# Tuning an antibody Fv against a DUF302 domain-containing protein

The starting design is an antibody Fv that sits on a charged, mostly helical face of a DUF302 domain-containing protein from Ectobacillus funiculus.

Target: MQFHYTVISPYGTDETVHRLENALQNDGFGILWRFDVQDKLQEKGFTFTETLQVLEVCNLEETHRILSENMMAGYFLPCKIAIYTEREQVHIGMPKPTAFISTLDDNELKAFAESMERRLANAIDRTVRG

Starting design: VH: EVQLQQSGPELVKPGASVKMSCKASGYTLPDPYMHWVKQKPGQGLEWIGYIYLDDGETKYNEKFKGKATLTSDKSSSTAYMELSSLTSEDSAVYYCARDFNMDYWGQGTLVTVSA VL: DIVMTQSPATLSVTPGDRVSLSCRASQSIKRYFHWYRQKSHESPRLLIKYATELASGIPSRFSGSGSGSDFTLSINSVEPEDVGVYYCQNIHSQPLTFGSGTKLEIK

Predicted structure:
């Protein structure tokens, strides 16, 4: 079982992030936080030539609902999407929510994870369509 | 290679509506964003909104909500824009521009609103 | 709405000149910024995307720079075919907004 969903983007990193933001907004998701790992590493004096941006994504209304039912959802929220270069190719991917919560005995949390994974995978697919 | 063919010029009366089209063609399918842009004679550019041709999802500049309605026909790669309750302020050239970054532009549709 | 302010409004040059066109955003838009050129009686054409990336088929004499709120389009040796109006564009947030244009003229 593969723990991640990852695809190759035909676009540069900035454009891939921008397209993802647009696709996420169409499904009611927002980017709560982003971390430019290359920028931070270089600020600290490390040599790092690949790009890596980590985005934390959620739908706040749905997050409020699921946390009202099970606070352990906080271990898995917000969802993470990474956009990075490797061997001159831009990758975009996420850990699968269903891979992390399959061991839980909470059917509503499982259904939430399945819905979230499907919608985020679709947003990723729209991002790289071209 | 990718071409956008817009419908011909329209001469319309105040208060009427007009519907124009933009059809994409070419061997390589571009991404399905179709933007619409207004340009009054001798003036700059205003973004109206876009439609995502695959599912018909739209985003509008608030200024054009209620004025413009974007629709599409996915099977023919054609987008439509309808302008309602026309006034002289609506006289302009209207462009469609395809791709997320607006790489491909149609030739424009001239709309003239005249009593 | 993000206001895009272009300067100068008109620029008259001699072929071969190096020129720079300026655009300022009313707030930071990072590199989410495009340049277009519109020749007389034509539709706009994308020149530079994401502030610095040359669009397909655009000559290397064009270049873009800037990030945040201040952006520059440079033409290192103007040719007669470069006559037209140059527009900058915010693509950071909706509504997408354009500058009022810089008209480039050849003497």
């Amino acid at each position: 079982m593969q723990f991640h969903y990852t695809v190759i983007s035909p676009y540069g990193t900035d454009e891939t992030v921008h397209r993802l933001e647009n696709a996420l907004q169409n499904d009611g998701f927002g980017i709560l936080w982003r971390f430019d790992v290359q920028d931070k590493l270089q600020e600290k004096g490390f040599t790092f030539t690949e790009t890596l941006q980590v985005l934390e994504v959620c739908n706040l209304e749905e997050t409020h609902r699921i946390l009202s039912e099970n606070m352990m959802a906080g271990y898995f929220l917000p969802c993470k999407i990474a956009i990075y270069t490797e061997r001159e190719q831009v990758h975009i991917g996420m850990p699968k929510p269903t891979a992390f919560i399959s061991t839980l005995d909470d059917n509503e949390l499982k259904a939430f994870a399945e819905s979230m994974e499907r919608r985020l995978a679709n947003a990723i697919d729209r991002t790289v369509r071209g | 290679e990718v071409q956008l063919q817009q419908s011909g010029p329209e001469l319309v009366k105040p208060g009427a509506s007009v519907k124009m089209s933009c059809k994409a063609s070419g061997y390589t399918l571009p991404d399905p964003y179709m933007h619409w842009v207004k340009q009054k004679p001798g003036q700059g550019l205003e973004w109206i909104g876009y439609i995502y041709l695959d599912d018909g999802e739209t985003k509008y500049n608030e200024k054009f909500k209620g004025k413009a309605t974007l629709t599409s026909d996915k099977s023919s790669s054609t987008a439509y824009m309808e302008l309602s309750s026309l006034t002289s302020e609506d006289s302009a050239v209207y462009y469609c521009a395809r791709d997320f970054n607006m790489d491909y532009w149609g030739q424009g549709t001239l709309v003239t609103v005249s009593a | 709405d993000i206001v895009m302010t272009q300067s100068p409004a008109t620029l008259s040059v001699t072929p071969g000149d190096r020129v720079s066109l300026s655009c300022r955003a009313s707030q930071s838009i990072k590199r989410y910024f495009h340049w277009y050129r519109q020749k007389s009686h034509e539709s706009p054409r994308l020149l530079i995307k994401y502030a610095t990336e040359l669009a397909s088929g655009i000559p290397s004499r064009f270049s873009g720079s800037g990030s945040g709120s201040d952006f520059t389009l440079s033409i290192n040796s103007v040719e007669p075919e470069d006559v037209g109006v140059y527009y900058c564009q915010n693509i950071h947030s909706q509504p997408l907004t354009f500058g009022s244009g810089t008209k480039l003229e050849i003497k």

Numbering is sequential along each chain, and binder residues carry a VH or VL label. VL covers target Asp14, Glu15 and His18, CDR-H3 lies over His18, Arg19 and Asn22, and CDR-H2 reaches Asn26, Arg126 and Arg129. All structures and binding effects here are a model's estimates, not measurements.

## 1. VH Asp31Ser and VL Tyr50Glu

VH Asp31 forms a salt bridge with target Arg19, while VL Tyr50 rests on target Asp14, Glu15 and His18, hydrogen bonding to the histidine. Once both are replaced, the binder is predicted to grip far more loosely than the starting design. No reliable pose emerges, but a carboxylate beside two target acids is a plausible problem.

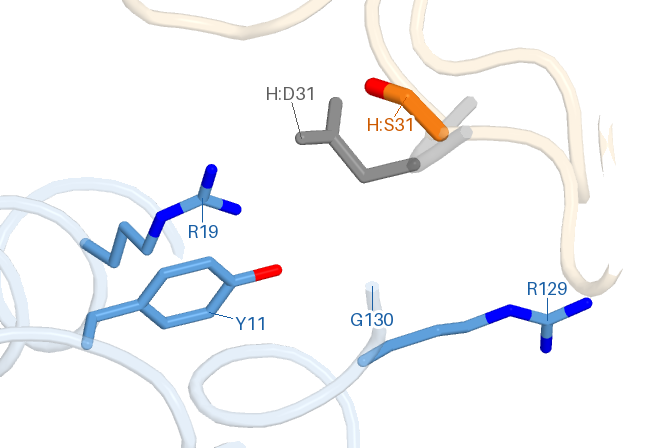
VH Asp31Ser overlaid on the earlier pose, with the old side chain gray, the new one orange, and target residues including Arg19 blue. Only one of the repeated predictions is pictured each time, with dashes for its possible hydrogen bonds; the text follows the consensus of the predictions, so the two can differ.

## 2. VH Tyr52Leu and VH Asp99Gln

VH Tyr52 leans against target Arg126, and VH Asp99 pairs with target Arg19. Engineered into the starting design, these substitutions loosen predicted binding. The new contacts are uncertain, though leucine lacks the flat ring that suits an arginine neighbor.

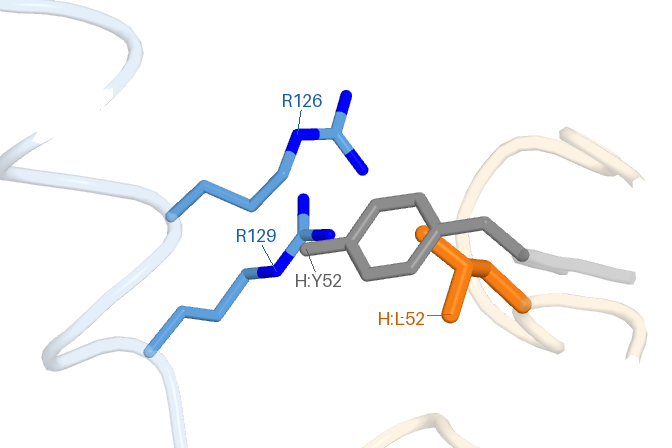
VH Tyr52Leu with target Arg126 and Arg129.

## 3. VH Tyr50Glu and VH Asp55Tyr

VH Tyr50 hydrogen bonds to target Asn22, and VH Asp55 bridges to target Arg126. In this model, the pair appears to leave the Fv much worse at binding. Its placement is unclear, and disrupting either polar contact could be responsible.

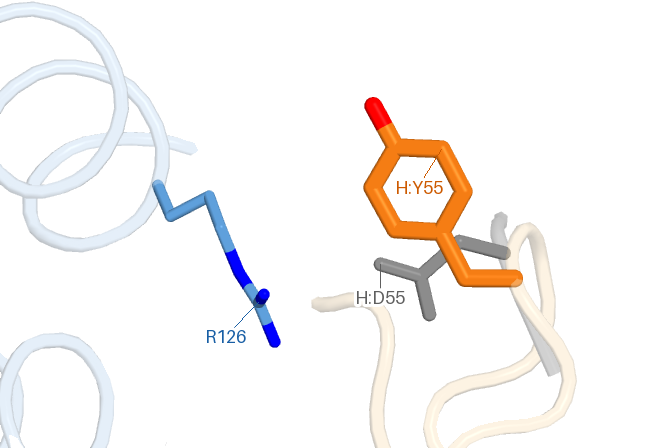
VH Asp55Tyr overlaid on the earlier pose, with target Arg126.

## 4. VH Tyr52Phe and VH Asp54Trp

VH Tyr52 contacts target Arg126, and VH Asp54 pairs with target Arg129. The predicted interaction suffers badly. With no dependable pose, the missing hydroxyl, lost charge and added bulk all remain suspects.

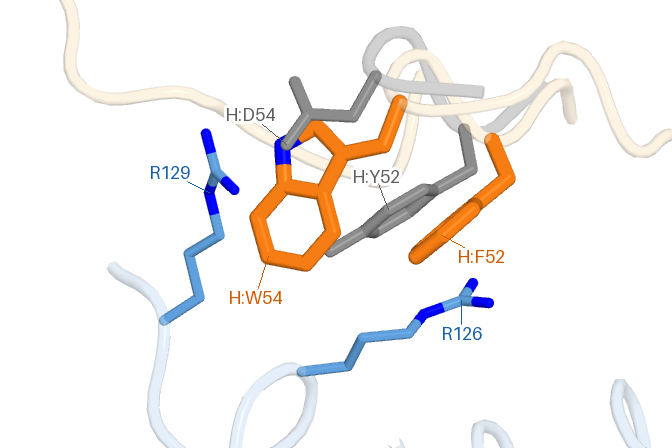
VH Tyr52Phe and Asp54Trp overlaid on the earlier pose, with target Arg126 and Arg129.

## 5. VH Pro32Ser

VH Pro32, in CDR-H1, only grazes target Arg129. Serine is predicted to make the binder superior to the starting design, and this becomes the current lead.

The serine itself just brushes Gly130, the last residue of the target sequence. However, VH Asp31 and VH Tyr52 now settle against that glycine, and the tyrosine hydrogen bonds to its backbone. VH Asp55 loses its salt bridge to target Arg126. Removing proline's backbone constraint probably lets the neighbors fit better.

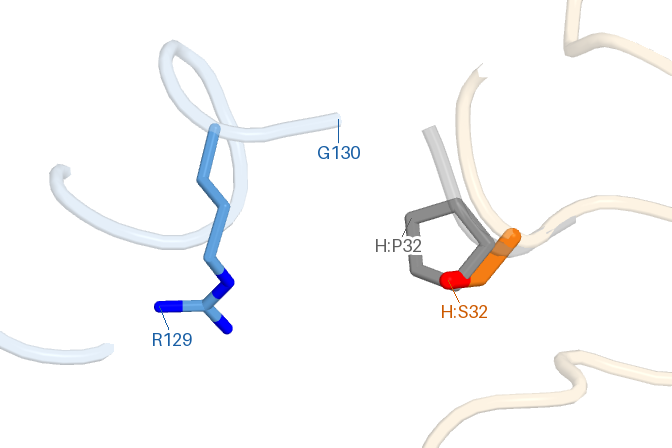
VH Pro32Ser with target Arg129 and Gly130.

## 6. VH Tyr52Glu and VH Asp99Glu

In the current lead, VH Tyr52 engages target Arg126 and Gly130, while VH Asp99 no longer has a stable partner. Going by the prediction, the two glutamates are a major setback.

VH Glu52 bridges to target Arg126 and hydrogen bonds to target Asn26, but VH Glu57 loses those same bonds. VH Tyr33 also loses a hydrogen bond to that arginine, and VH Glu99 scarcely reaches target Arg19. The new acid at VH 52 seems to take over its neighbors' partners while giving up the glycine.

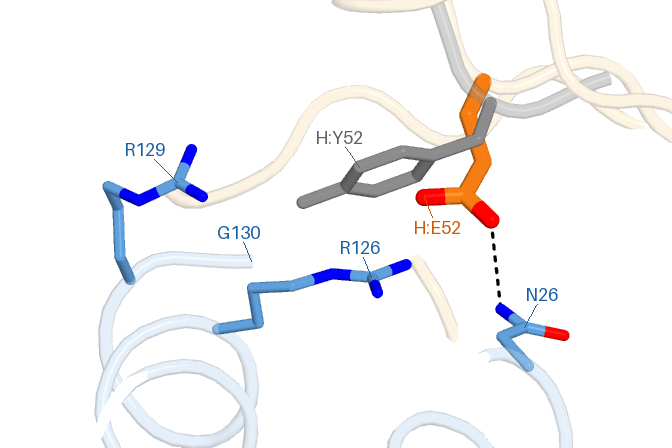
VH Tyr52Glu with target Asn26, Arg126, Arg129 and Gly130.

## 7. VH Asp55Glu

VH Asp55 now has no persistent target contact. Once it is lengthened to glutamate, the binder is expected to hold on far more weakly than the current lead. The pose is unresolved, and the contacts do not explain such a large effect.

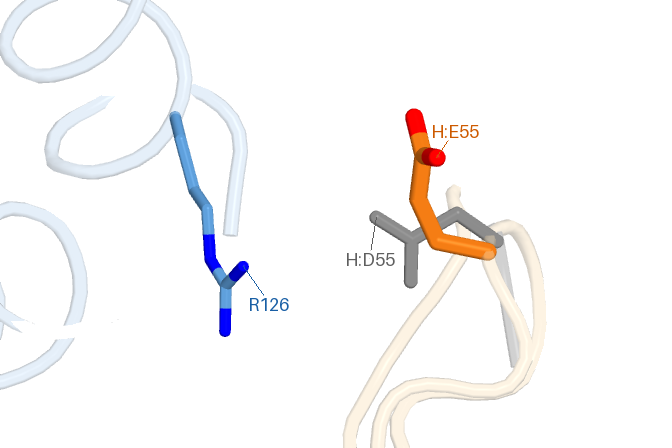
VH Asp55Glu overlaid on the earlier pose, with target Arg126.

## 8. VH Asp99Gly and VL Lys30Arg

VH Asp99 lacks a steady partner, and VL Lys30 sits near the like-charged target Arg34. Built into the current lead, these substitutions tighten modelled binding, and both are carried forward.

VH Gly99 makes no lasting contact. VL Arg30 lies against target Arg34 despite their shared charge, and VL Tyr32 gains packing and a hydrogen bond with target Glu21. Arginines can stack, and glycine may relax CDR-H3, but neither contribution is isolated.

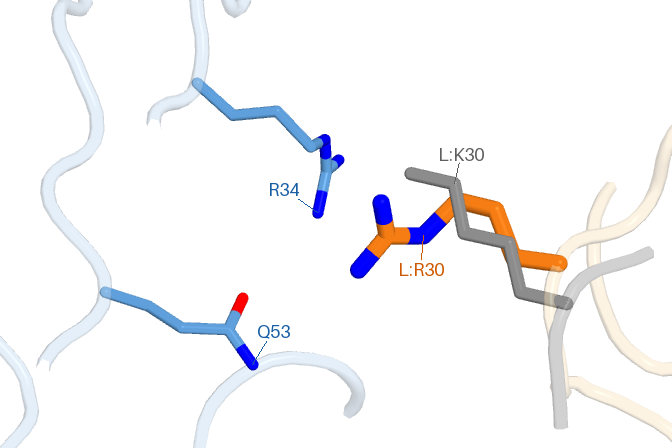
VL Lys30Arg with target Arg34 and Gln53.

## 9. VH Ser32Gln and VL Ile91Ser

VH Ser32 skims target Gly130. VL Ile91 presses against target His18 and hydrogen bonds to it through the binder's backbone. In this model, the pair appears to leave the Fv better at binding, making it the current lead.

VH Gln32 forms a backbone-to-backbone hydrogen bond with target Gly130, while VL Ser91 keeps the bond to His18 without the packing. VH Asp31 comes off target Gly130, and VH Asp54 loses its salt bridge to target Arg129. The new backbone bond may outweigh these losses, although either substitution could supply the gain.

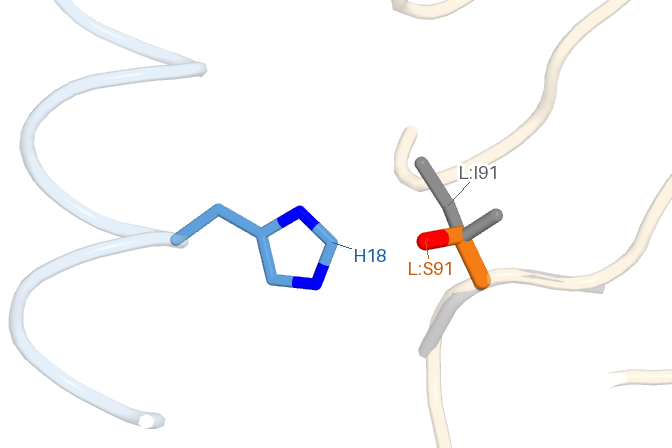
VL Ile91Ser with target His18.

## 10. VH Gln32Asp and VH Tyr33Ile

VH Gln32 holds the backbone of target Gly130, and VH Tyr33 hydrogen bonds to target Asn22 and Arg126. The computed interaction suffers heavily.

VH Asp32 and VH Asp55 gain salt bridges to target Arg19 and Arg126, respectively. But VH Ile33 finds no stable partner, and both VH 32 and VH Tyr52 lose their bonds to the glycine. Extra ion pairs apparently cannot replace that hydrogen bond network.

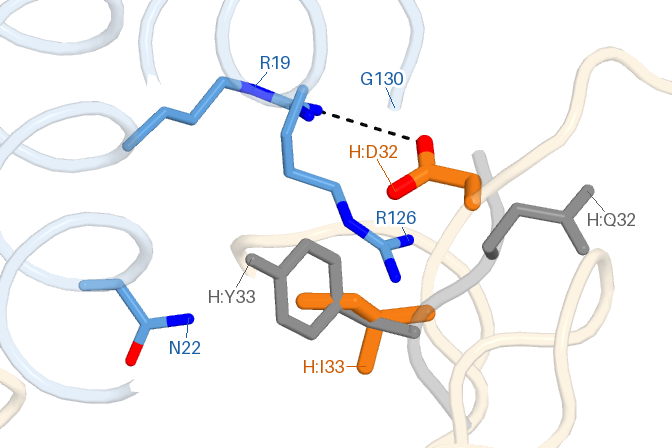
VH Gln32Asp and Tyr33Ile with target Arg19, Asn22, Arg126 and Gly130.

## 11. VH Tyr33Phe

This removes only the hydroxyl from the tyrosine linking target Asn22 and Arg126. The result is predicted to be a far inferior binder to the current lead. No trustworthy pose results, but so small a change points to the hydroxyl's hydrogen bonds as important.

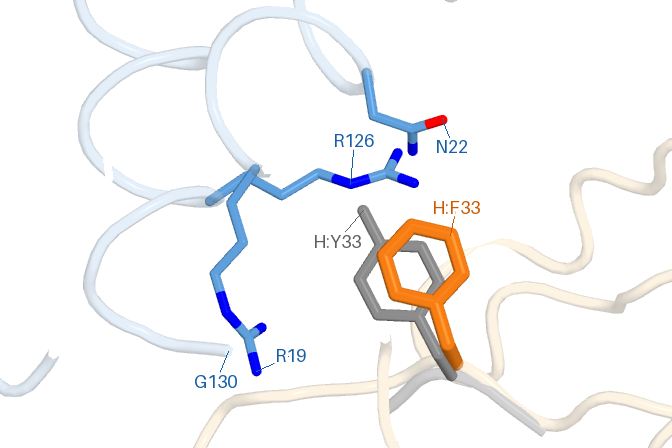
VH Tyr33Phe overlaid on the earlier pose, with target Asn22 and Arg126.

## 12. VH Asn101Asp and VL Arg30Gln

VH Asn101 hydrogen bonds to target Glu15, and VL Arg30 rests on target Arg34. The pair is likely a large setback for predicted binding. The geometry is uncertain, but aspartate would face an acid without a side-chain donor, and glutamine may forfeit the arginine contact.

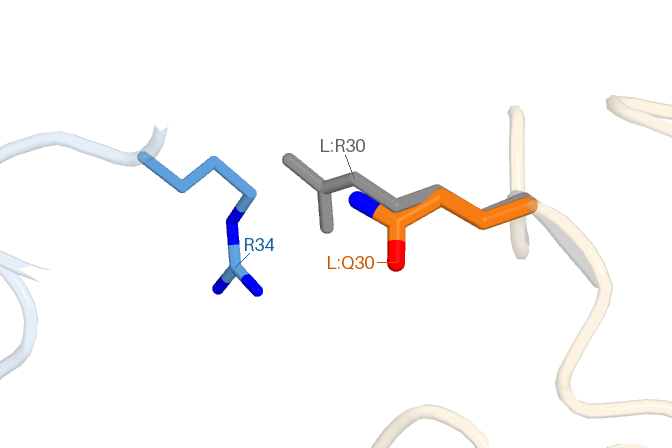
VL Arg30Gln overlaid on the earlier pose, with target Arg34.

## 13. VH Tyr50Phe and VH Phe100Leu

VH Tyr50 bonds to target Asn22, and VH Phe100 spans target His18, Arg19 and Asn22. With both substitutions made, the modelled grip is much looser than the current lead's.

VH Phe50 has no steady contact, and VH Leu100 reaches only the histidine and arginine. VH Tyr33 loses both hydrogen bonds and VH Glu57 loses its bond to target Asn26, although VH Asp55 regains target Arg126. Releasing target Asn22 seems to unsettle the surrounding network.

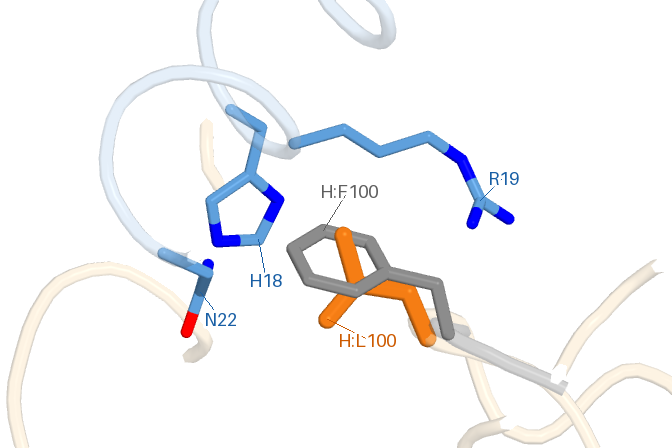
VH Phe100Leu with target His18, Arg19 and Asn22.

## 14. VH Phe100Asp

Here a small acid replaces the ring covering target His18, Arg19 and Asn22. Introduced into the current lead, it sharply weakens predicted binding. The model cannot place this variant reliably, but the site presumably needs broad packing more than a countercharge for the arginine.

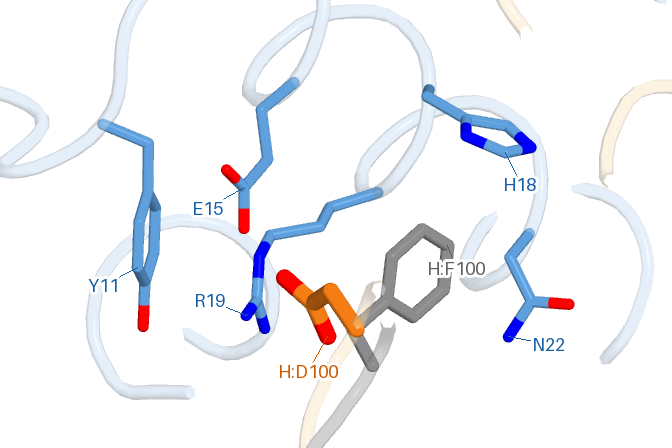
VH Phe100Asp overlaid on the earlier pose, with target Glu15, His18, Arg19 and Asn22.

## 15. VH Pro30Asp

VH Pro30 lightly touches target Arg129 and Gly130. In this model, aspartate appears to leave the Fv far worse at binding, with no settled pose. Such slight contacts explain little, so the proline may matter for the shape of CDR-H1.

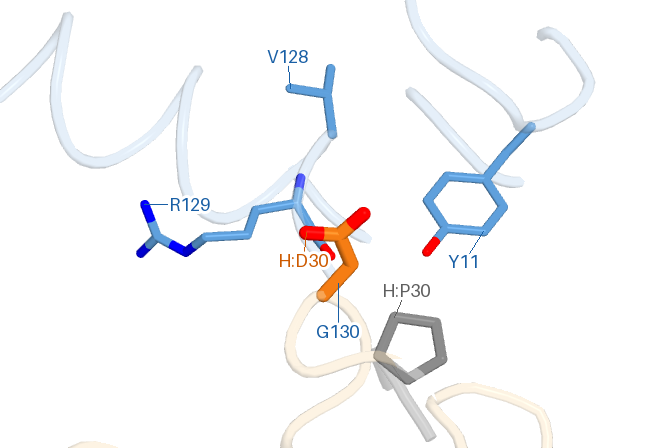
VH Pro30Asp overlaid on the earlier pose, with target Arg129 and Gly130.

## 16. VH Glu57Gln and VL Arg30Glu

VH Glu57 hydrogen bonds to target Asn26 and bridges to Arg126, while VL Arg30 contacts target Arg34. The predicted interaction suffers greatly, and the pose is in doubt. Neutralizing VH Glu57 probably costs its salt bridge, and offering target Arg34 an opposite charge does not rescue the design.

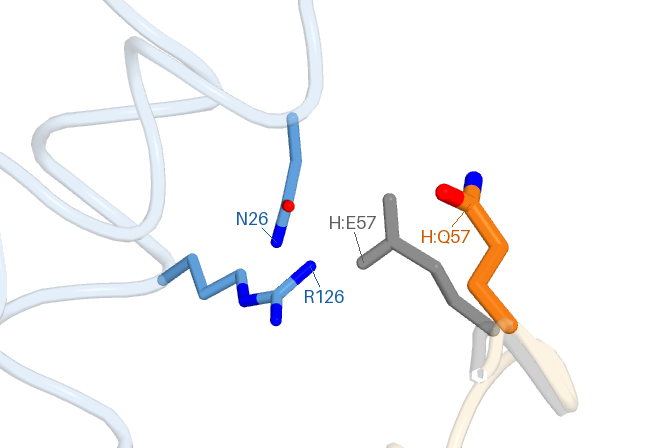
VH Glu57Gln overlaid on the earlier pose, with target Asn26 and Arg126.

## 17. VH Asp54Tyr and VL Lys49Gln

VH Asp54 now only brushes target Arg129, and the framework residue VL Lys49 pairs with target Glu15. For predicted binding, this design is far inferior to the current lead. Without a clear pose, either the lost salt bridge or the bulkier CDR-H2 could be the cause.

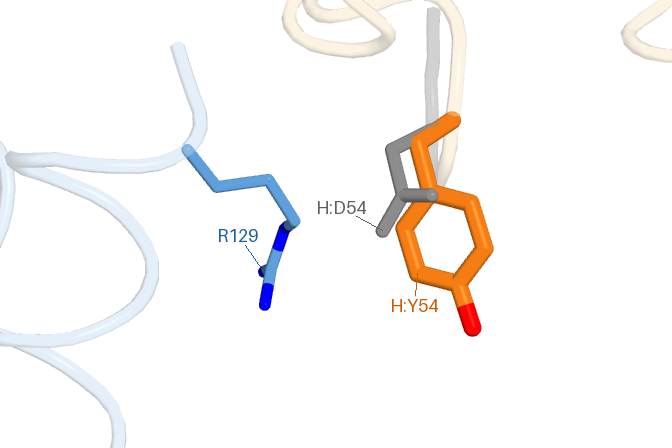
VH Asp54Tyr overlaid on the earlier pose, with target Arg129.

## What this target wants

Design 9 is the best overall and is predicted to bind far better than the start, with a confidently modelled interface. It carries VH Pro32Gln, VH Asp99Gly, VL Lys30Arg and VL Ile91Ser.

Final design: VH: EVQLQQSGPELVKPGASVKMSCKASGYTLPDQYMHWVKQKPGQGLEWIGYIYLDDGETKYNEKFKGKATLTSDKSSSTAYMELSSLTSEDSAVYYCARGFNMDYWGQGTLVTVSA VL: DIVMTQSPATLSVTPGDRVSLSCRASQSIRRYFHWYRQKSHESPRLLIKYATELASGIPSRFSGSGSGSDFTLSINSVEPEDVGVYYCQNSHSQPLTFGSGTKLEIK

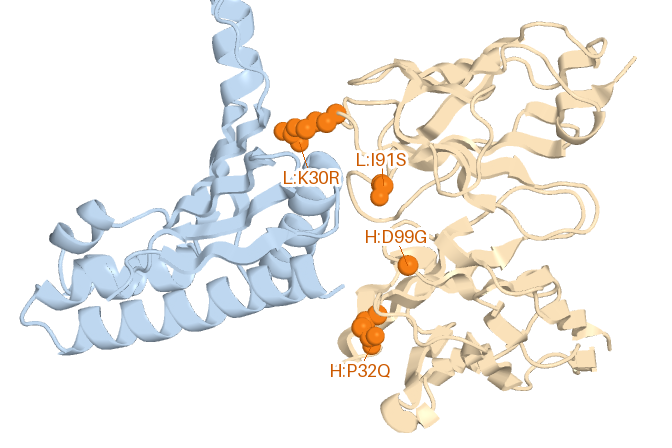
The final complex, with the target pale blue, the binder pale orange and side chains that differ from the start as orange spheres.

The predictions favor aromatic cover around target His18, supplied by VH Phe100, VL Tyr32 and VL Tyr50. Beside it, they favor a polar network in which VH Tyr33 and VH Tyr50 bond to target Asn22, VH Glu57 and VH Lys59 bond to target Asn26, and VH Tyr33, Tyr52 and Glu57 hold target Arg126. Single substitutions support VH Phe100 and the VH Tyr33 hydroxyl most directly.

Around this core, the favored design meets target Asp14 and Glu15 with bases and a donor (VL Arg31, VL Lys49 and VH Asn101), and target Arg19 with VH Asp31. Replacing proline at VH 32 appears to help the loops reach target Gly130.

The predictions argue against trading contact aromatics for acids or smaller side chains, placing acids near target Glu15, and chasing salt bridges at the expense of existing hydrogen bonds. They also favor keeping VH Pro30 and VH Asp55, since a residue with little target contact is not necessarily free to change.